Student: A tyrosine on one of the target's helices lies against phenylalanines of this 67-residue minibinder. The target is a winged helix-turn-helix transcriptional regulator from a Candidatus Woesearchaeota archaeon.

Target: MNVFILELSLTRTLRFRIIELLASELDELITISEISKRLKVAYSHAHKFVQEMNAEGVLKIKKLGRVSVVQLNFEDQAIFGYLALIEYNKTKKWLNENPWAQRIYDKIKTKSGLSDLTDDIHCILYYKNKIIIVKPKKILDFDFKTFKLRDVITIDELKQNREKYRGVIILHGAEKYWKLLGK

Starting binder: QSSRFEHLLFQAFQQLEQRFAPAVSSHDDDDGDDDDDDDDEDEAARALVKAFLRAYRRLSERFDADQ

Tutor: That is target Tyr88, on the surface contacted by the binder's first and third helices. Every structure and verdict here comes from computation, with no affinity measured. Each trial is compared with the baseline, the best design so far.

Student: What happens with binder Leu53 to Tyr? The leucine rests against target Gly81 and Tyr82.

Tutor: Predicted binding is much weaker, and no reliable pose emerges. Packing over a glycine brings a side chain close to the backbone, probably leaving little room for a ring.

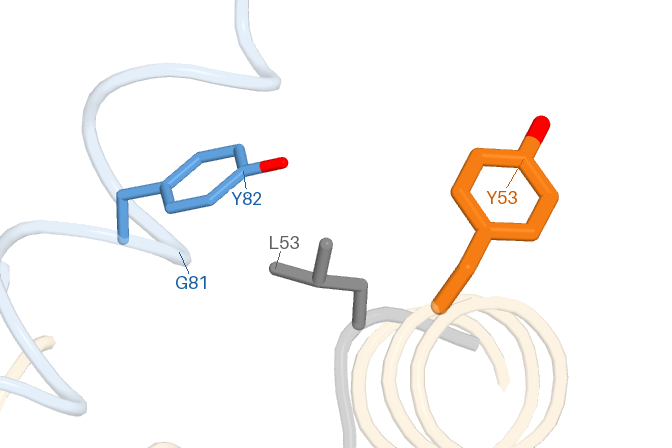
Leu53 to Tyr, overlaid on the earlier pose by Gly81 and Tyr82, with the old side chain gray, the new orange and target residues blue. Only one of the repeated predictions is pictured each time, with dashes for its possible hydrogen bonds; the text counts only contacts that most of the models share.

Student: And Gln18 to Trp, where the glutamine has no consistent target contact?

Tutor: The modelled interface deteriorates sharply, leaving the binder's placement uncertain. The contacts don't explain why.

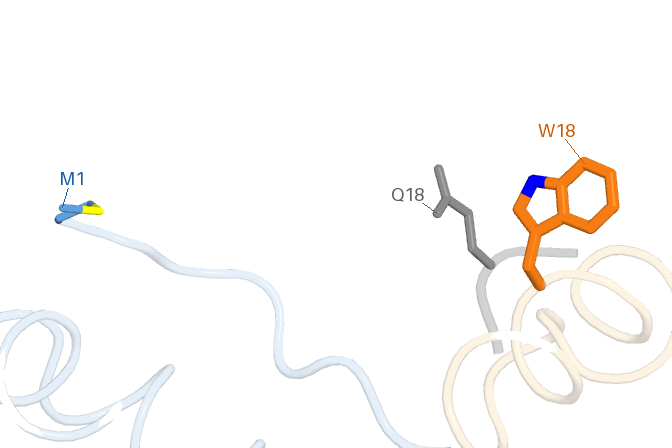
Gln18 to Trp, with target Met1.

Student: Glu6 lies against target Gly173 and Ala174, hydrogen bonding to the latter's backbone. What about Glu6 to Met?

Tutor: It is predicted to be very damaging, with no dependable pose. Methionine presumably cannot replace a carboxylate as a partner for the backbone.

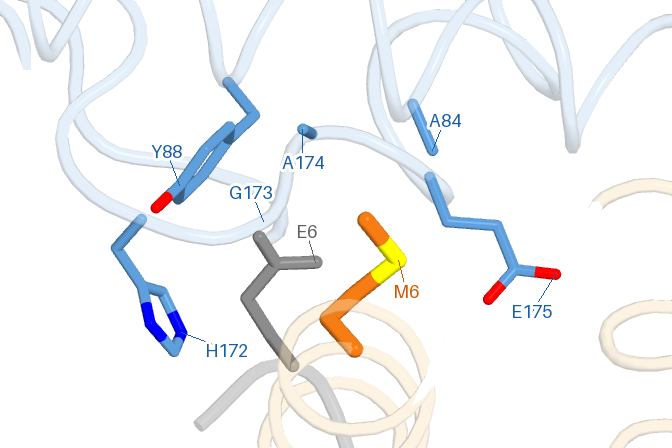
Glu6 to Met, near target Gly173 and Ala174.

Student: Take Glu17 to Arg, Val24 to Asn, Asp37 to Ser and Tyr56 to Leu together. Glu17 touches target Leu6 and forms a salt bridge with Lys92, Val24 touches Ile5, and Asp37 has no steady partner. Tyr56 covers Phe80 and Gly81 and hydrogen bonds to Gln77 and Glu175.

Tutor: This variant is predicted to bind far worse and has no trustworthy pose. Reversing the charge beside Lys92 or losing the tyrosine could be responsible, but no mutation is tested alone.

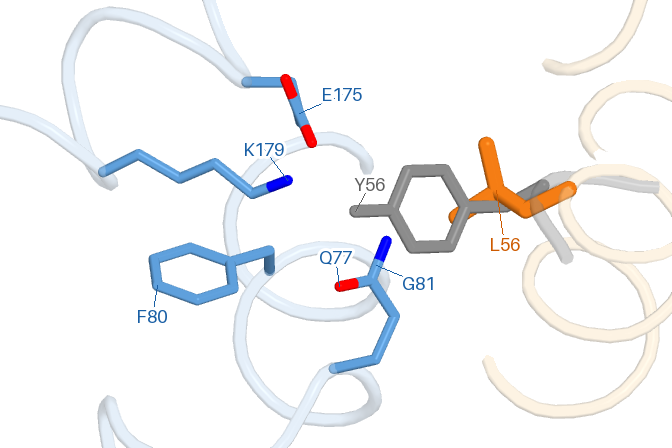
Tyr56 to Leu, overlaid on the earlier pose near target Gln77, Phe80, Gly81 and Glu175.

Student: How does Phe5 to Leu fare? The ring leans on target Glu175.

Tutor: It is predicted to diminish binding greatly, and the pose becomes uncertain. Perhaps leucine cannot match the ring's broad surface, though that contact seems small for such an effect.

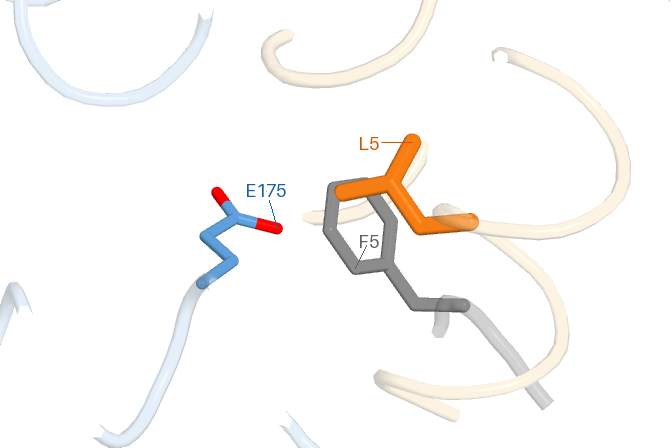
Phe5 to Leu, beside target Glu175.

Student: What of Arg46 to Leu? The arginine makes no lasting target contact.

Tutor: The modelled interface improves, and this becomes the baseline. Leucine has no steady partner either, so the effect may be indirect. Binder Glu6 gains a hydrogen bond to the backbone of target Lys176, although it nears the like-charged Glu175, and Tyr56 loses its bond to Gln77.

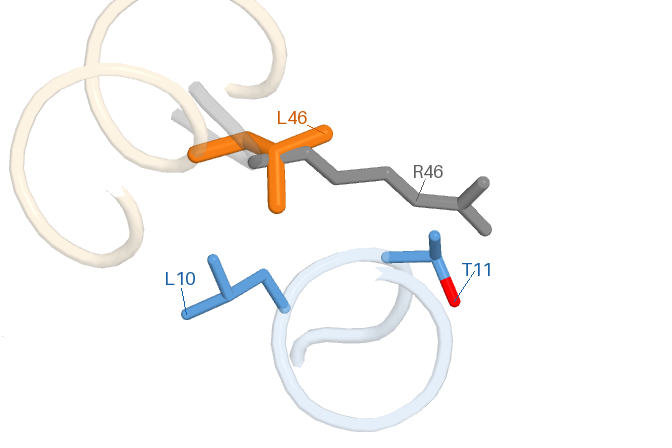
Arg46 to Leu, with target Leu10 and Thr11.

Student: And Ser25 to Asn, another position without a regular partner?

Tutor: Predicted binding is essentially unchanged, so the baseline stays. Asparagine doesn't engage the target either, which probably explains it.

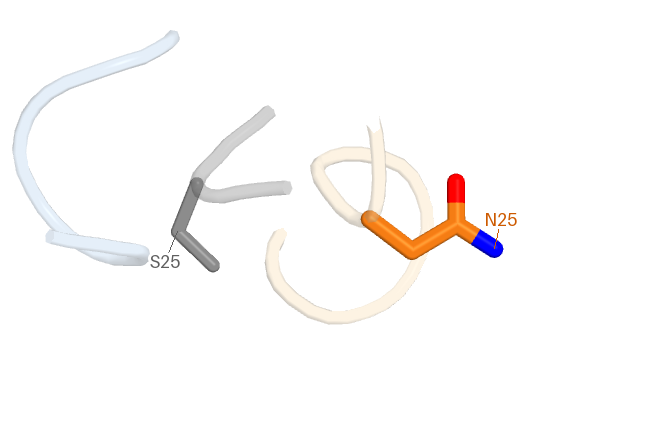
Ser25 to Asn, with the old binder overlaid on the new pose and no target residue close enough to draw.

Student: Consider Phe10 to Tyr, Asp28 to Arg, Asp42 to Glu and Ser60 to Arg. Phe10 contacts target Tyr88, Tyr105 and Lys109, Ser60 hydrogen bonds to Gln77, and neither aspartate has a steady contact.

Tutor: Together they are predicted to boost binding, and all four enter the baseline. The pose shifts: Tyr10 keeps only Tyr88, Glu42 grazes target Arg12, and Arg28 stays free. Arg60 touches Gln77 and forms a salt bridge with Glu175, despite nearby Lys179. Binder Glu6 leaves Glu175 and pairs with Lys109. Better charge matching may help, but no single mutation can take the credit.

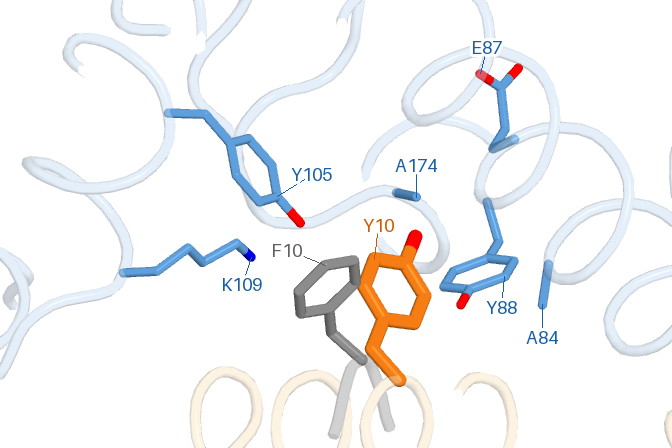
Phe10 to Tyr, near target Tyr88, Tyr105 and Lys109.

Student: What does Leu53 to Trp do at the spot over target Gly81 and Tyr82?

Tutor: The design is predicted to bind much worse. Tryptophan also reaches Ala78, but binder Gln14 loses target Tyr88 and binder Leu48 loses Leu6. As with tyrosine, bulk probably hinders close seating.

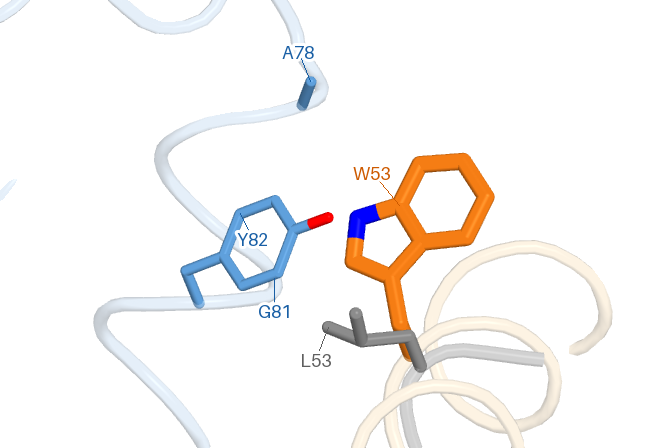
Leu53 to Trp, with target Ala78, Gly81 and Tyr82.

Student: Suppose we combine Glu6 to Asp, Phe20 to Trp, Val49 to Ala and Arg60 to Phe. Glu6 bonds to target Lys109 and the Gly173 and Ala174 backbone, Phe20 has no steady partner, Val49 touches Phe16, and Arg60 pairs with Glu175.

Tutor: Predicted binding is weaker, so the set is dropped. Asp6 keeps Lys109 and Gly173, trading Ala174 for bonds to Tyr88 and His172. Trp20 stays free and Ala49 still meets Phe16. Phe60 touches Gln77 but cannot form the salt bridge, one plausible cost among several.

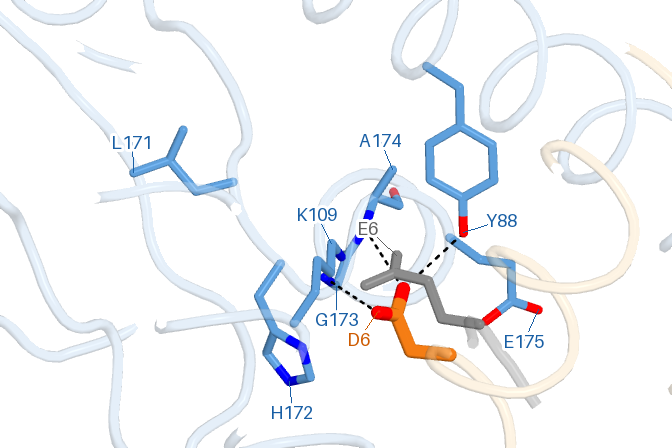
Glu6 to Asp, near target Tyr88, Lys109, His172, Gly173 and Ala174.

Student: How about Phe5 to Asn, Tyr10 to Phe, Leu48 to Thr and Arg60 to His? Phe5 brushes target Glu175, Tyr10 rests on Tyr88, Leu48 meets Ile5 and Leu6, and Arg60 has its salt bridge.

Tutor: The modelled interface deteriorates severely, with no credible pose, and the baseline stands. Losing the Phe5 ring echoes the leucine result, but the other mutations could contribute.

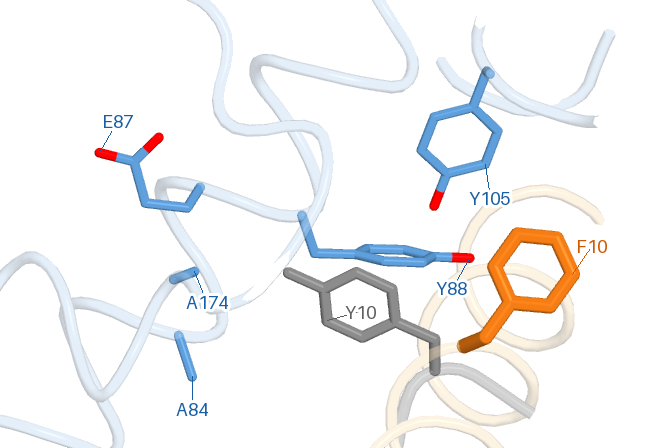
Tyr10 to Phe, overlaid on the earlier pose near target Tyr88 and Tyr105.

Student: And Ser3 to Leu? The serine just skims target Leu117 and His172.

Tutor: It is predicted to be tolerated without real gain, and isn't kept. Leucine settles against Leu114 and His172, but binder Gln14 and Leu48 lose contacts, perhaps cancelling any benefit.

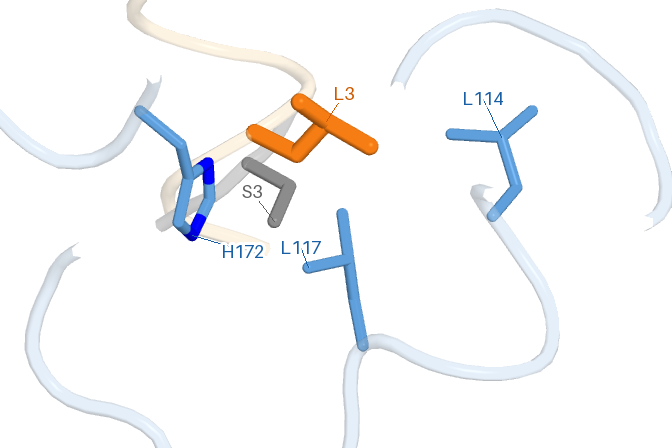
Ser3 to Leu, with target Leu114, Leu117 and His172.

Student: Val49 sits against target Phe16. What comes of Val49 to Thr?

Tutor: That is predicted to be advantageous, and it joins the baseline. Threonine, similarly branched, keeps Phe16, while binder Leu46 now reaches target Arg15 and Gln14 and Leu48 lose packing contacts. No hydrogen bond appears for the hydroxyl, so a subtle repositioning may be the cause.

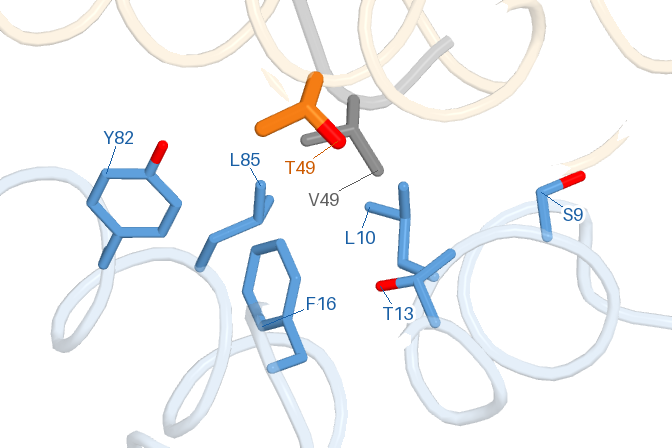
Val49 to Thr, near target Thr13, Phe16 and Tyr82.

Student: What about Phe20 to Tyr, where the ring has no consistent partner?

Tutor: Predicted binding barely moves, and Phe20 stays. Tyrosine finds no partner either. Binder Asp39 gains a salt bridge to target Lys48 while Phe5 slips off Glu175, apparently to little net effect.

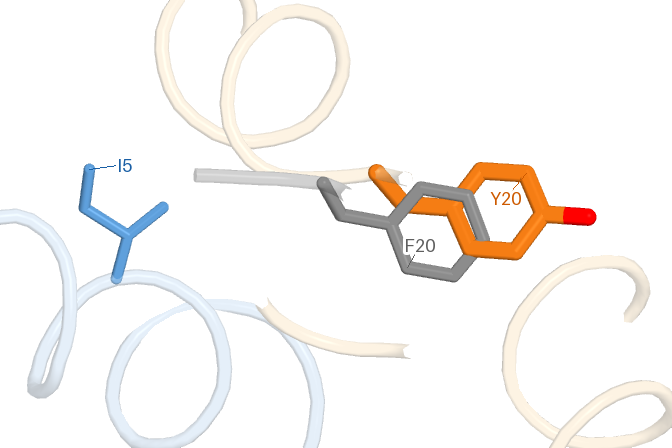
Phe20 to Tyr, with target Ile5.

Student: Glu17 now touches target Ile5 and Leu6, hydrogen bonds to Tyr88 and pairs with Lys92. How does Glu17 to Gln compare?

Tutor: It is predicted to bind worse and is set aside. The pose shifts, and glutamine retains only Leu6. New hydrogen bonds form elsewhere, but binder Phe13 and Tyr56 lose target Ala84. Since glutamine is nearly the same shape, the negative charge probably matters.

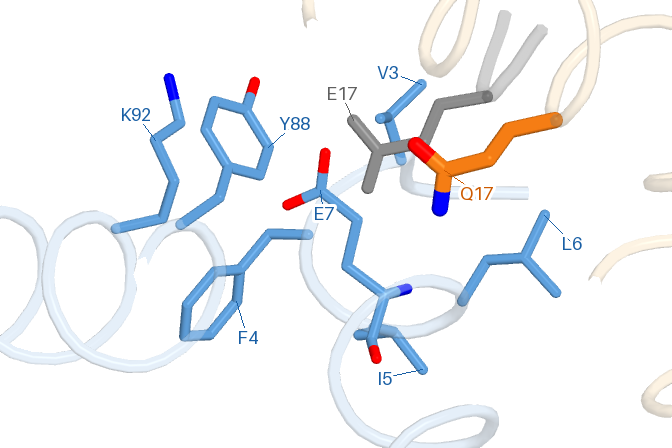
Glu17 to Gln, near target Ile5, Leu6, Tyr88 and Lys92.

Student: And Gln14 to Lys? That residue's backbone hydrogen bonds to target Tyr88.

Tutor: The modelled interface is about as good, so the baseline holds. Lysine only grazes Tyr88, suggesting that this side chain contributes little.

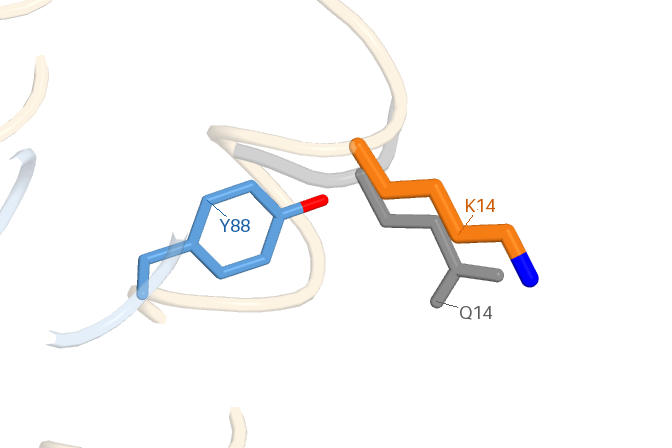
Gln14 to Lys, beside target Tyr88.

Student: Which design comes out best?

Tutor: The one carrying Phe10 to Tyr, Asp28 to Arg, Asp42 to Glu, Arg46 to Leu, Val49 to Thr and Ser60 to Arg. Its predicted binding is far stronger than the starting design's, with a confidently modelled interface.

Final binder: QSSRFEHLLYQAFQQLEQRFAPAVSSHRDDDGDDDDDDDDEEEAALALTKAFLRAYRRLRERFDADQ

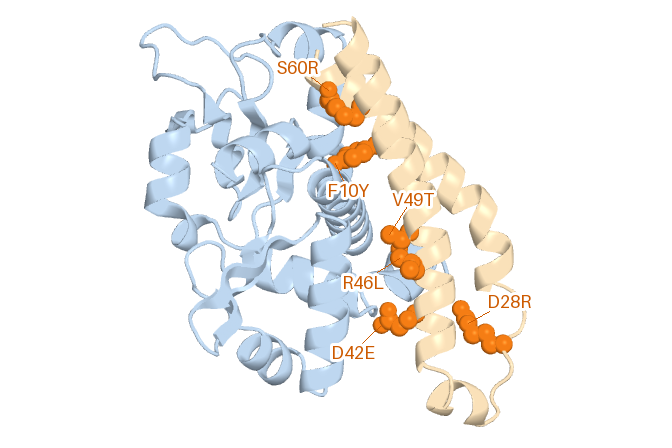
The final complex, with the target pale blue, the binder pale orange and side chains that differ from the start as orange spheres.

Student: So what does this target want from a binder?

Tutor: The predictions favor a hydrophobic center, with binder Tyr10, Phe13, Phe52, Leu53 and Tyr56 covering the target helix from Phe80 to Tyr88, though only position 53 is tested alone. Around it, they favor Glu6 against the Gly173 and Ala174 backbone, Glu17 paired with Lys92, a ring at position 5, Leu at 46 and Thr at 49 against Phe16. Arg60 opposite Glu175 looks useful, but is never isolated. Positions 3, 14, 20 and 25 tolerate the substitutions tried. The predictions argue against large aromatics at 53, tryptophan at 18, leucine at 5, and uncharged replacements for Glu6 or Glu17.